A lone glutamate stands out among the mostly aliphatic residues lining this site on tropinone reductase 1, an enzyme of flowering plants. The binder is a nanobody, numbered sequentially along its chain, as is the target. All structures and binding effects described here are computed, and none is measured.

Target: MERVSSIFHGKLNILVNNAGTAIFKQVEDHTAEDFSFVMATNFESAFHLSQLAHPLLKASGGGTIIFISSIAGSVAGPLLSVYAATKGAMNQVTKNLACEWAKDKIRVVSVAPGLIKTLLSENAKAKNEKELHDGVISRTPLRRLGGPEEISSIVTFLCMPAASYITGQTIHVDGGLTANGFF

Starting nanobody: QVQLVESGGGLVQAGGSLRLSCAVSGRTSSSDNMGWFRQAPGKEREFVATILPSIDLILYADSVKGRFTISRDTAKNMVFLQMNSLKIEDTALYYCAVSSAGVIIVFSGGELWDYWGQGTQVTVSS

Backbone model:
């Protein structure tokens, strides 16, 4: 059973979970249709829903928007160029919305997961899951994949009053992977 | 078309338990967000609990934490609310809701949730 203790103290909160879609191709093989689909699905939808949520959050006296980004928005991975662009765009919009909507008591934060046991089970190219996992683990300072509870815990915390001074940030939850300059 | 049917409501004594069920039919995804909301007479609809499969997160309203448990059966496309230690203030019409994958929104009234059931009445007597 999931051990969840999240509490909303009568305030509206918005969680923007953009697990997103990816099309795995070399840059030269992506079509215009690939680009439009991935951009619309991952970025435009989250942006639009944030616009719709703004008056609701404002009327409630504030709240928190959380984007689920990815380490792919911060560092390069193979075959992920368009997906990575959408996550990088999400990281930048986090800053812009946080600055513009601070006057309305709205905090905006991105959470950028690394490789998580349940979030990254896509295997169109990676039927060899052991080799993929070992490669990521060898580059990860904590020497393991993350658990899903390690993502849900930070999302829950960011919605709490204790996180009230955190806004405009992209928080990497990746076992130190993106902090590591060497493979 | 997505349809939601709640069941399991009824009359119960304070301190008692009930289990609500919500059967979801139509086109849904295992990643869709599912939640329970409630509305007492003369009051605004309020958030109770939500399950967010894509990030494996469960959220509860402060007023029900430790007493209520949300769960799901993905194979049967059902969501449940186990309600223990019921109080008179838990008396309300309880709604099941589903929101499309990709965005998880928790609002006090559920304003951006896509699909709603008709509700099931829970009445807690002293």
């Amino acid at each position: 059973m999931e051990r969840v203790s999240s509490i909303f103290h009568g305030k509206l909160n918005i969680l923007v979970n953009n697990a997103g879609t990816a099309i795995f191709k070399q840059v030269e093989d992506h079509t215009a249709e690939d680009f439009s689909f991935v951009m619309a699905t991952n970025f435009e939808s989250a942006f639009h829903l944030s616009q719709l949520a703004h008056p609701l959050l404002k009327a409630s006296g504030g709240g928190t928007i959380i984007f689920i980004s990815s380490i792919a928005g911060s560092v390069a991975g193979p075959l992920l160029s368009v997906y990575a662009a959408t996550k990088g765009a999400m990281n930048q919009v986090t800053k812009n919305l946080a600055c513009e909507w601070a006057k309305d008591k709205i905090r905006v934060v991105s959470v950028a997961p690394g490789l998580i046991k349940t979030l990254l089970s896509e295997n169109a190219k990676a039927k060899n899951e052991k080799e993929l996992h070992d490669g990521v683990i060898s580059r990860t300072p904590l020497r393991r994949l993350g658990g899903p509870e390690e993502i849900s815990s930070i999302v829950t915390f960011l919605c709490m009053p204790a996180a009230s001074y955190i806004t405009g940030q992209t928080i990497h939850v990746d076992g130190g992977l993106t902090a590591n300059g060497f493979f | 078309q997505v349809q939601l049917v709640e069941s399991g409501g009824g009359l119960v004594q304070a301190g008692g338990s009930l289990r609500l069920s919500c059967a979801v039919s139509g086109r849904t995804s295992s990643s869709d967000n599912m939640g329970w909301f409630r509305q007492a007479p003369g009051k605004e609809r309020e958030f109770v609990a939500t399950i967010l499969p894509s990030i494996d997160l469960i959220l509860y309203a402060d007023s029900v934490k430790g007493r209520f448990t949300i769960s799901r059966d993905t194979a049967k496309n059902m969501v449940f609310l186990q309600m223990n230690s019921l109080k008179i203030e838990d008396t309300a019409l309880y709604y099941c809701a589903v929101s499309s994958a990709g965005v998880i929104i928790v609002f006090s009234g559920g304003e951006l949730w896509d699909y709603w059931g008709q509700g099931t009445q829970v009445t807690v007597s002293s």

Initially, the binder's CDR3 forms backbone hydrogen bonds with target Asn13, Val16 and Asn18 and covers a helix bearing Leu49, Leu52, Ala53, Leu56 and Leu57. CDR2 meets target Pro148, Ser152 and Val155, beside the glutamate, Glu149.

## Variant 1

Our model estimates that Ser100Pro/Trp113Phe greatly diminishes binding. Neither original CDR3 residue holds a steady target contact, and the variant cannot be placed reliably. Proline's constrained backbone or the smaller ring may disturb the loop's shape.

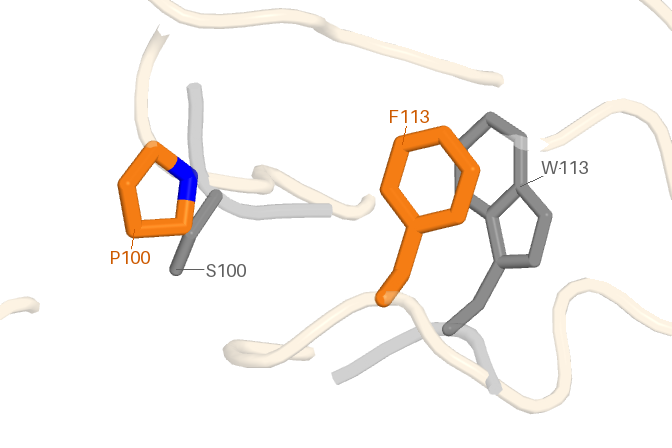
Ser100Pro/Trp113Phe, with old side chains gray and new ones orange; target residues, blue elsewhere, are too distant to appear. Dashes in these pictures mark polar contacts in a single prediction; some don't hold up in repeat predictions, and the text doesn't count them.

## Variant 2

Ile58Met/Val106Ile/Gly109Val gives a looser predicted binder than the current lead. Originally, Ile58 grazes target Val4, Val106 makes a backbone hydrogen bond with target Asn13, and Gly109 has no steady partner. The new arrangement is uncertain, leaving the cause unassigned.

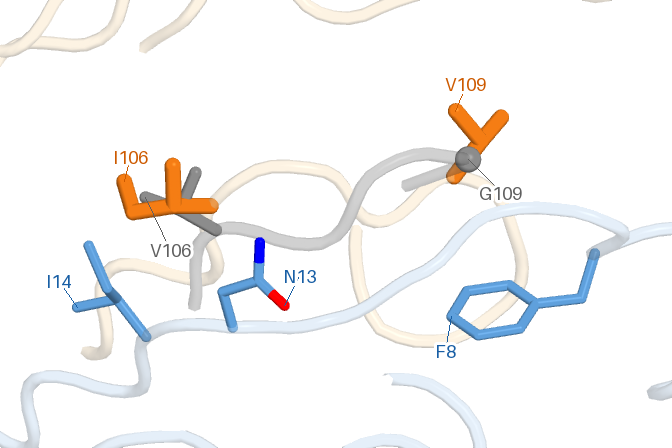
Val106Ile/Gly109Val with target Phe8, Asn13 and Ile14.

## Variant 3

For Leu57His/Gly102Asn, the computed verdict is a severely impaired binder. In the lead, Leu57 rests against target Ser152 and Val155, and Gly102 bonds to the backbone of target Asn18. No dependable complex emerges; histidine may be too polar, or asparagine too large.

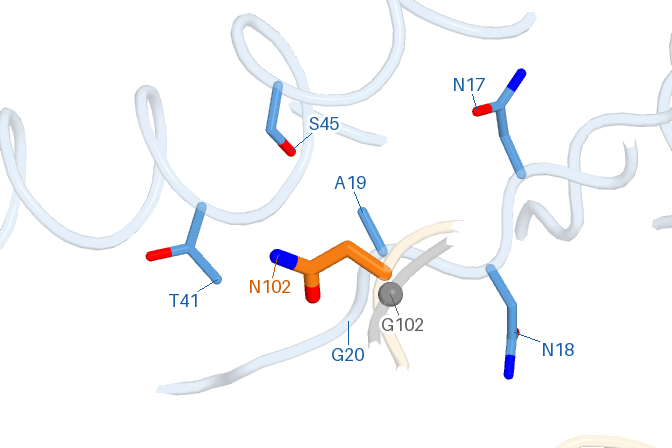
Gly102Asn with target Asn17, Asn18, Ala19 and Thr41.

## Variant 4

Once Leu52Gln/Phe107Ile is in the sequence, predicted affinity is higher, and this becomes the current lead. Gln52 brushes target Asn18, where leucine had no steady contact. Ile107 keeps phenylalanine's partners, target Ala53, Leu56 and Leu57, and may fit them more comfortably. The binder also shifts, its Leu59 leaving target Phe8, so neither mutation can take sole credit.

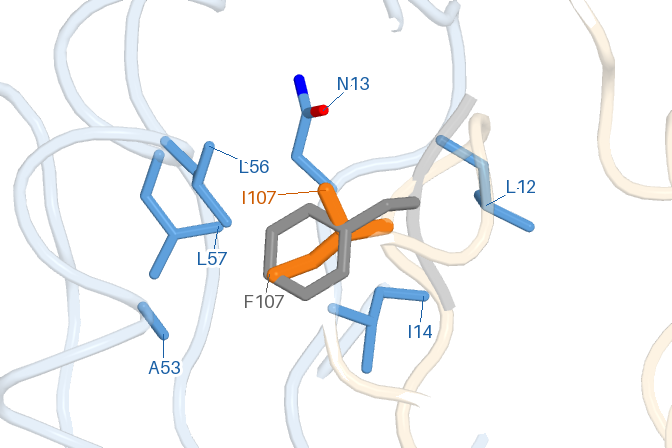
Phe107Ile with target Ala53, Leu56 and Leu57.

## Variant 5

Carrying Asp56Ser/Ser108Arg, the binder is essentially unchanged in modelled binding. Ser56 retains the contact with target Pro148 and the backbone hydrogen bond to target Ser152, while removing a negative charge near Glu149. Position 108 exchanges one glancing contact, target Lys11, for another, Leu12. Any electrostatic relief brings no net gain, and the lead stands.

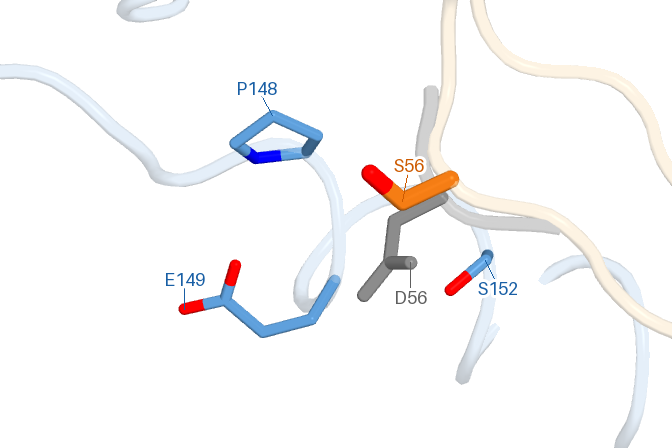
Asp56Ser with target Pro148, Glu149 and Ser152.

## Variant 6

Our model estimates that Ser54Ala/Ile104Leu/Glu111Lys leaves binding about the same, so it is not retained. Ala54 remains peripheral, Leu104 preserves the backbone bond and side-chain contact with target Val16, and Lys111 lies against target Leu56 as glutamate did. As the binder shifts, its Asp62 gains target Phe8 and its Ile107 loses target Ala53, changes that may offset each other.

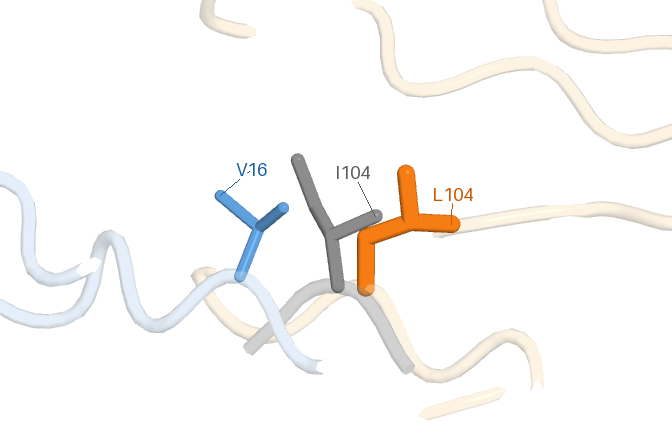
Ile104Leu with target Val16.

## Variant 7

Gly102Leu/Val106Ile is predicted to bind more loosely than the current lead. Where glycine skims target Asn18 and Ala19, Leu102 bonds to the Asn18 backbone and reaches Thr41. Position 106 keeps its backbone bond, which in this lead is to target Ile14, while its side chain moves from Leu12 to Ile14. These local contacts do not explain the decline, although binder Leu57 loses target Val155.

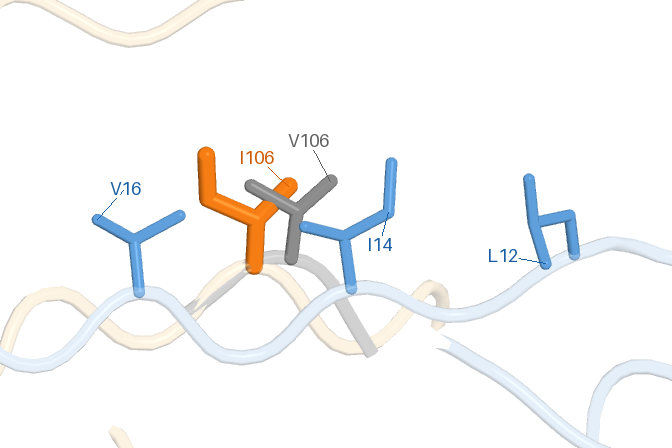
Val106Ile with target Leu12, Ile14 and Val16.

## Variant 8

The prediction for Gln52Asn/Ile55Met/Ile105Phe is a greatly impaired binder. The lead's Gln52 lightly meets target Asn18, while Ile55 and Ile105 lie against target Ile151 and Leu15, respectively. The variant has no reliable placement, perhaps because reshaping both branched side chains spoils the hydrophobic fit.

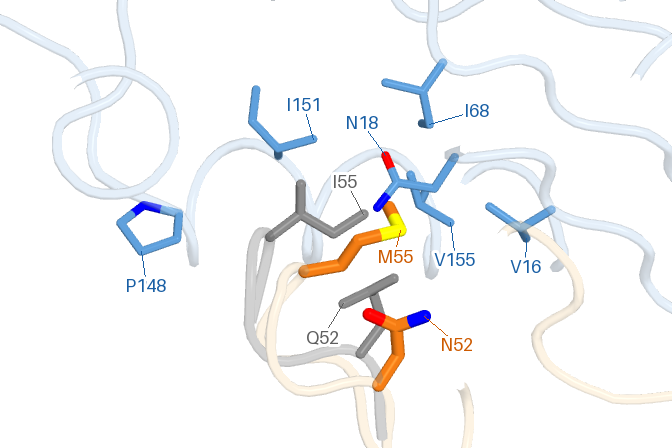
Ile55Met/Gln52Asn with target Asn18, Ile68, Ile151 and Val155.

## Variant 9

With Gly102Pro/Tyr115Trp in place, expected affinity is lower. Like glycine, Pro102 makes only marginal contacts, now with target Asn17, Asn18 and Ser45, and position 115 still lacks a steady partner. The binder shifts, and its Val103 gains target Val16. Every replacement of Gly102 so far accompanies a loss, suggesting that its small size or flexibility matters, though none occurs alone.

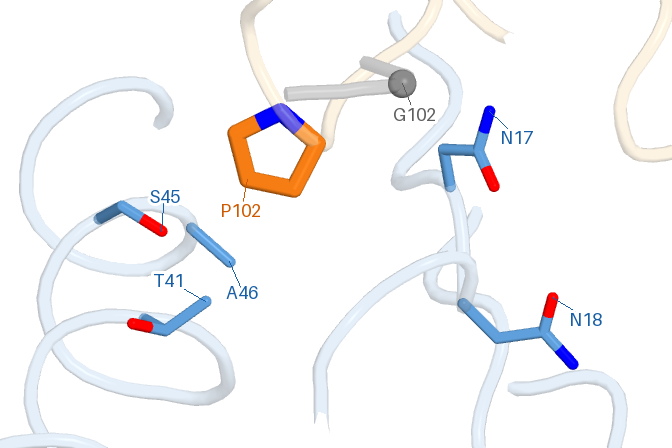
Gly102Pro with target Asn17, Asn18 and Ser45.

## Variant 10

Carrying Ile55Arg/Tyr115Ile, the binder is sharply impaired in predicted binding. Tyr115 has no steady target contact to lose, but Ile55 sits against target Ile151. With the new complex unresolved, a plausible inference is that a long, charged side chain suits this nonpolar spot poorly.

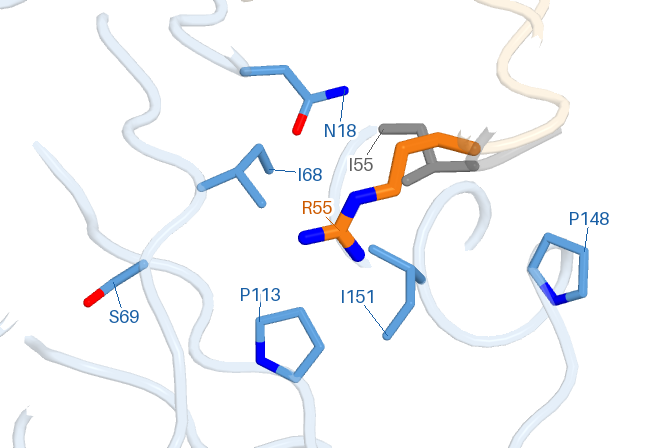
Ile55Arg, overlaid on the earlier design's pose, with target Asn18, Ile68 and Ile151.

## Variant 11

Our model estimates that Asn33Ser/Val103Glu/Val106Ile boosts binding, making this the current lead. Position 33, in CDR1, still has no steady contact. Glu103 keeps valine's contact with target Leu49, presumably through its methylene groups. Ile106 preserves the backbone bond and touches both target Leu12 and Ile14, where valine's side chain reached only Leu12.

Elsewhere, binder Leu59 regains target Phe8, binder Asp62 meets target His9 and bonds to the Gly10 backbone, and binder Glu111 leaves target Leu56. Since Val106Ile also occurs in two weaker variants, any benefit from it appears to depend on context.

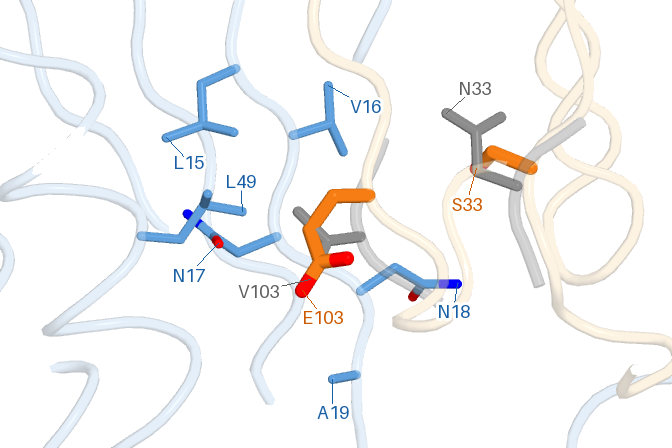
Val103Glu/Asn33Ser with target Val16, Asn18 and Leu49.

## Variant 12

Ile58Pro/Leu112Tyr yields a far looser predicted binder than the current lead. Beforehand, Ile58 contacts target Arg3, and Leu112 nestles among target Leu52, Ala53 and Leu56. The variant's position is uncertain; proline could distort CDR2, or tyrosine could crowd the helix.

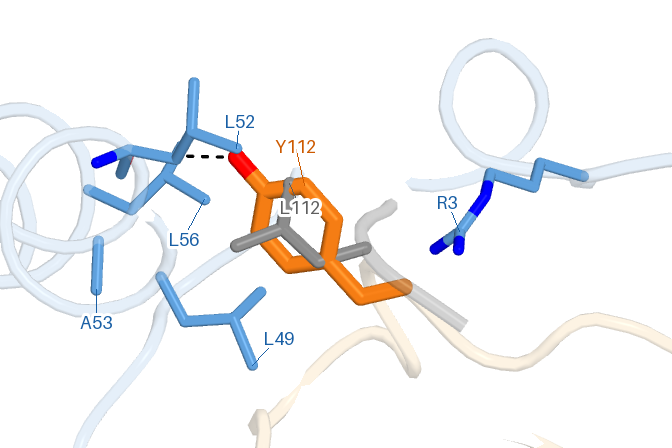
Leu112Tyr with target Leu49, Leu52, Ala53 and Leu56.

## Variant 13

For Leu59Ser/Ile107Thr, the modelled verdict is an impaired binder. Ser59 loses target Phe8, and Thr107 trades target Ala53, Leu56 and Leu57 for Leu12. The binder shifts, dropping its Ile58 contact with Arg3 and its Asp62 bond to Gly10, while its Asp56 moves away from Glu149. The smaller, polar side chains probably bury less hydrophobic surface.

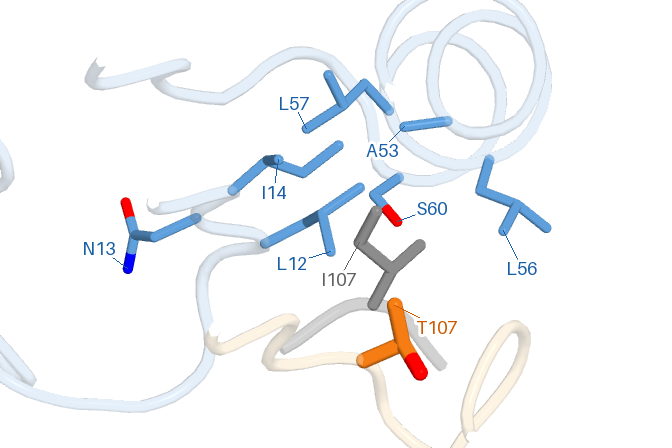
Ile107Thr with target Leu12, Ala53, Leu56 and Leu57.

## Variant 14

Once Ser54Thr/Ile55Val is introduced, computed affinity falls. The lead's Ser54 hydrogen bonds to target Asn18, which threonine merely grazes. Val55 still reaches target Ile151 but may fill the space less well. Binder Asp62 loses target His9 and Gly10, and binder Asp56 withdraws from Glu149, so the cause may extend beyond the mutated positions.

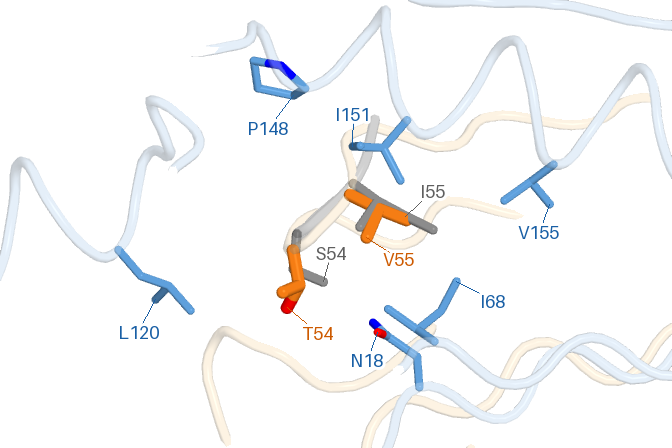
Ile55Val/Ser54Thr with target Asn18, Ile68 and Ile151.

## Variant 15

Carrying Ile58Trp/Ile107Tyr, the binder is heavily impaired in predicted binding. Large rings replace the isoleucines that meet target Arg3 and the Ala53, Leu56 and Leu57 patch, and no trustworthy complex results. Phenylalanine occupies position 107 in the starting complex, so a ring can fit there; tyrosine's hydroxyl or the bulk of Trp58 may be responsible.

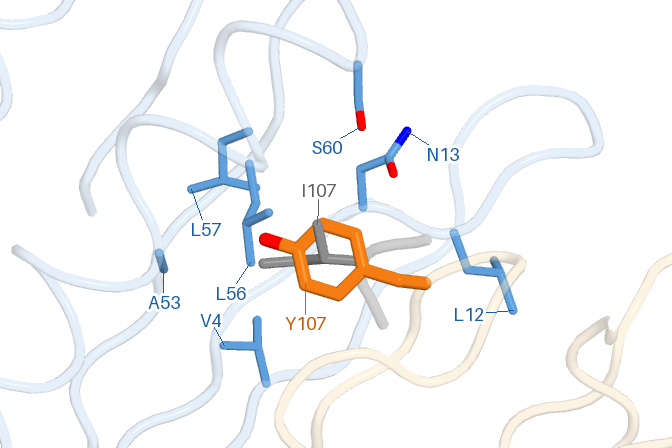
Ile107Tyr with target Ala53, Leu56, Leu57 and Ser60.

## Variant 16

Our model estimates that Asp56Ala/Ile104Val strengthens binding, and it becomes the current lead. Ala56 keeps target Pro148 and the backbone bond to Ser152, shedding both the like charge near Glu149 and a salt bridge with Arg3. Val104 maintains both interactions with target Val16. Binder Ile58, Leu59 and Asp62 lose contacts with target Arg3, Phe8 and His9, respectively. Reduced repulsion may help, but the Asp56Ser variant also removes that charge without a gain, so the explanation is incomplete.

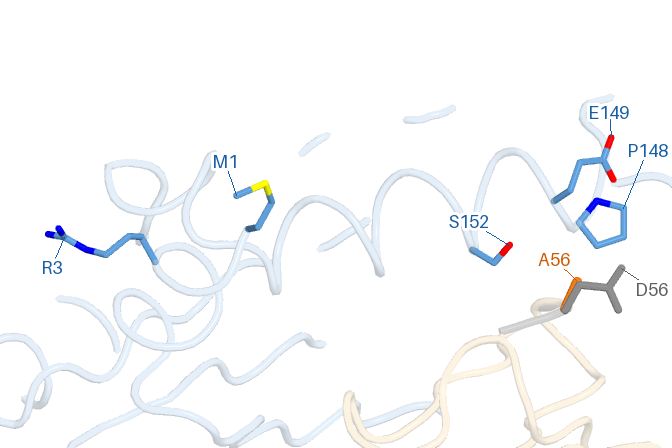
Asp56Ala with target Arg3, Pro148, Glu149 and Ser152.

## What the target asks of a binder

The best design combines Asn33Ser/Leu52Gln/Asp56Ala/Val103Glu/Ile104Val/Val106Ile/Phe107Ile. It has a confidently modelled interface and is predicted to bind far better than the starting nanobody.

Final nanobody: QVQLVESGGGLVQAGGSLRLSCAVSGRTSSSDSMGWFRQAPGKEREFVATIQPSIALILYADSVKGRFTISRDTAKNMVFLQMNSLKIEDTALYYCAVSSAGEVIIISGGELWDYWGQGTQVTVSS

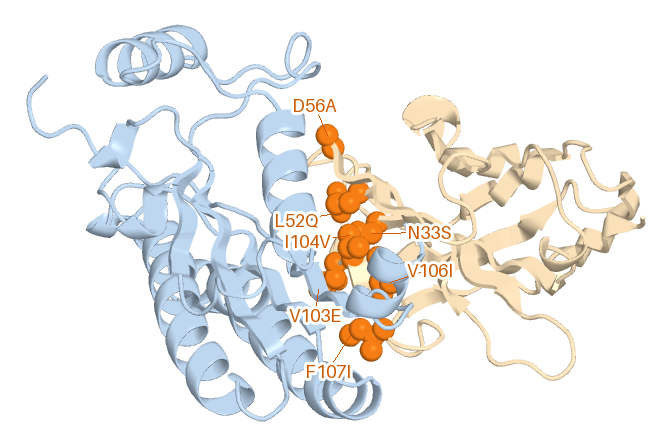
The final complex, with the target pale blue, the binder pale orange and the mutated side chains as orange spheres.

The predictions favor a CDR3 that pairs with the target's strand, with aliphatic residues at binder positions 104 and 106 bonding to the backbone of target Val16 and Ile14. Binder Ile105, Ile107 and Leu112 supply nonpolar cover for the helix from Leu49 to Leu57, and position 103 accepts valine or glutamate against Leu49.

In CDR2, they favor Ser54 bonded to target Asn18, Ile55 against target Asn18, Ile68 and Ile151, and Leu57 against target Ser152 and Val155. A small neutral residue suffices at position 56, beside target Glu149.

Because the mutations come in groups, the cautions are provisional. The predictions argue against replacing binder Gly102 or Ile55, placing hydroxyl-bearing residues at 107 or 112, putting histidine at 57, or introducing proline into these loops.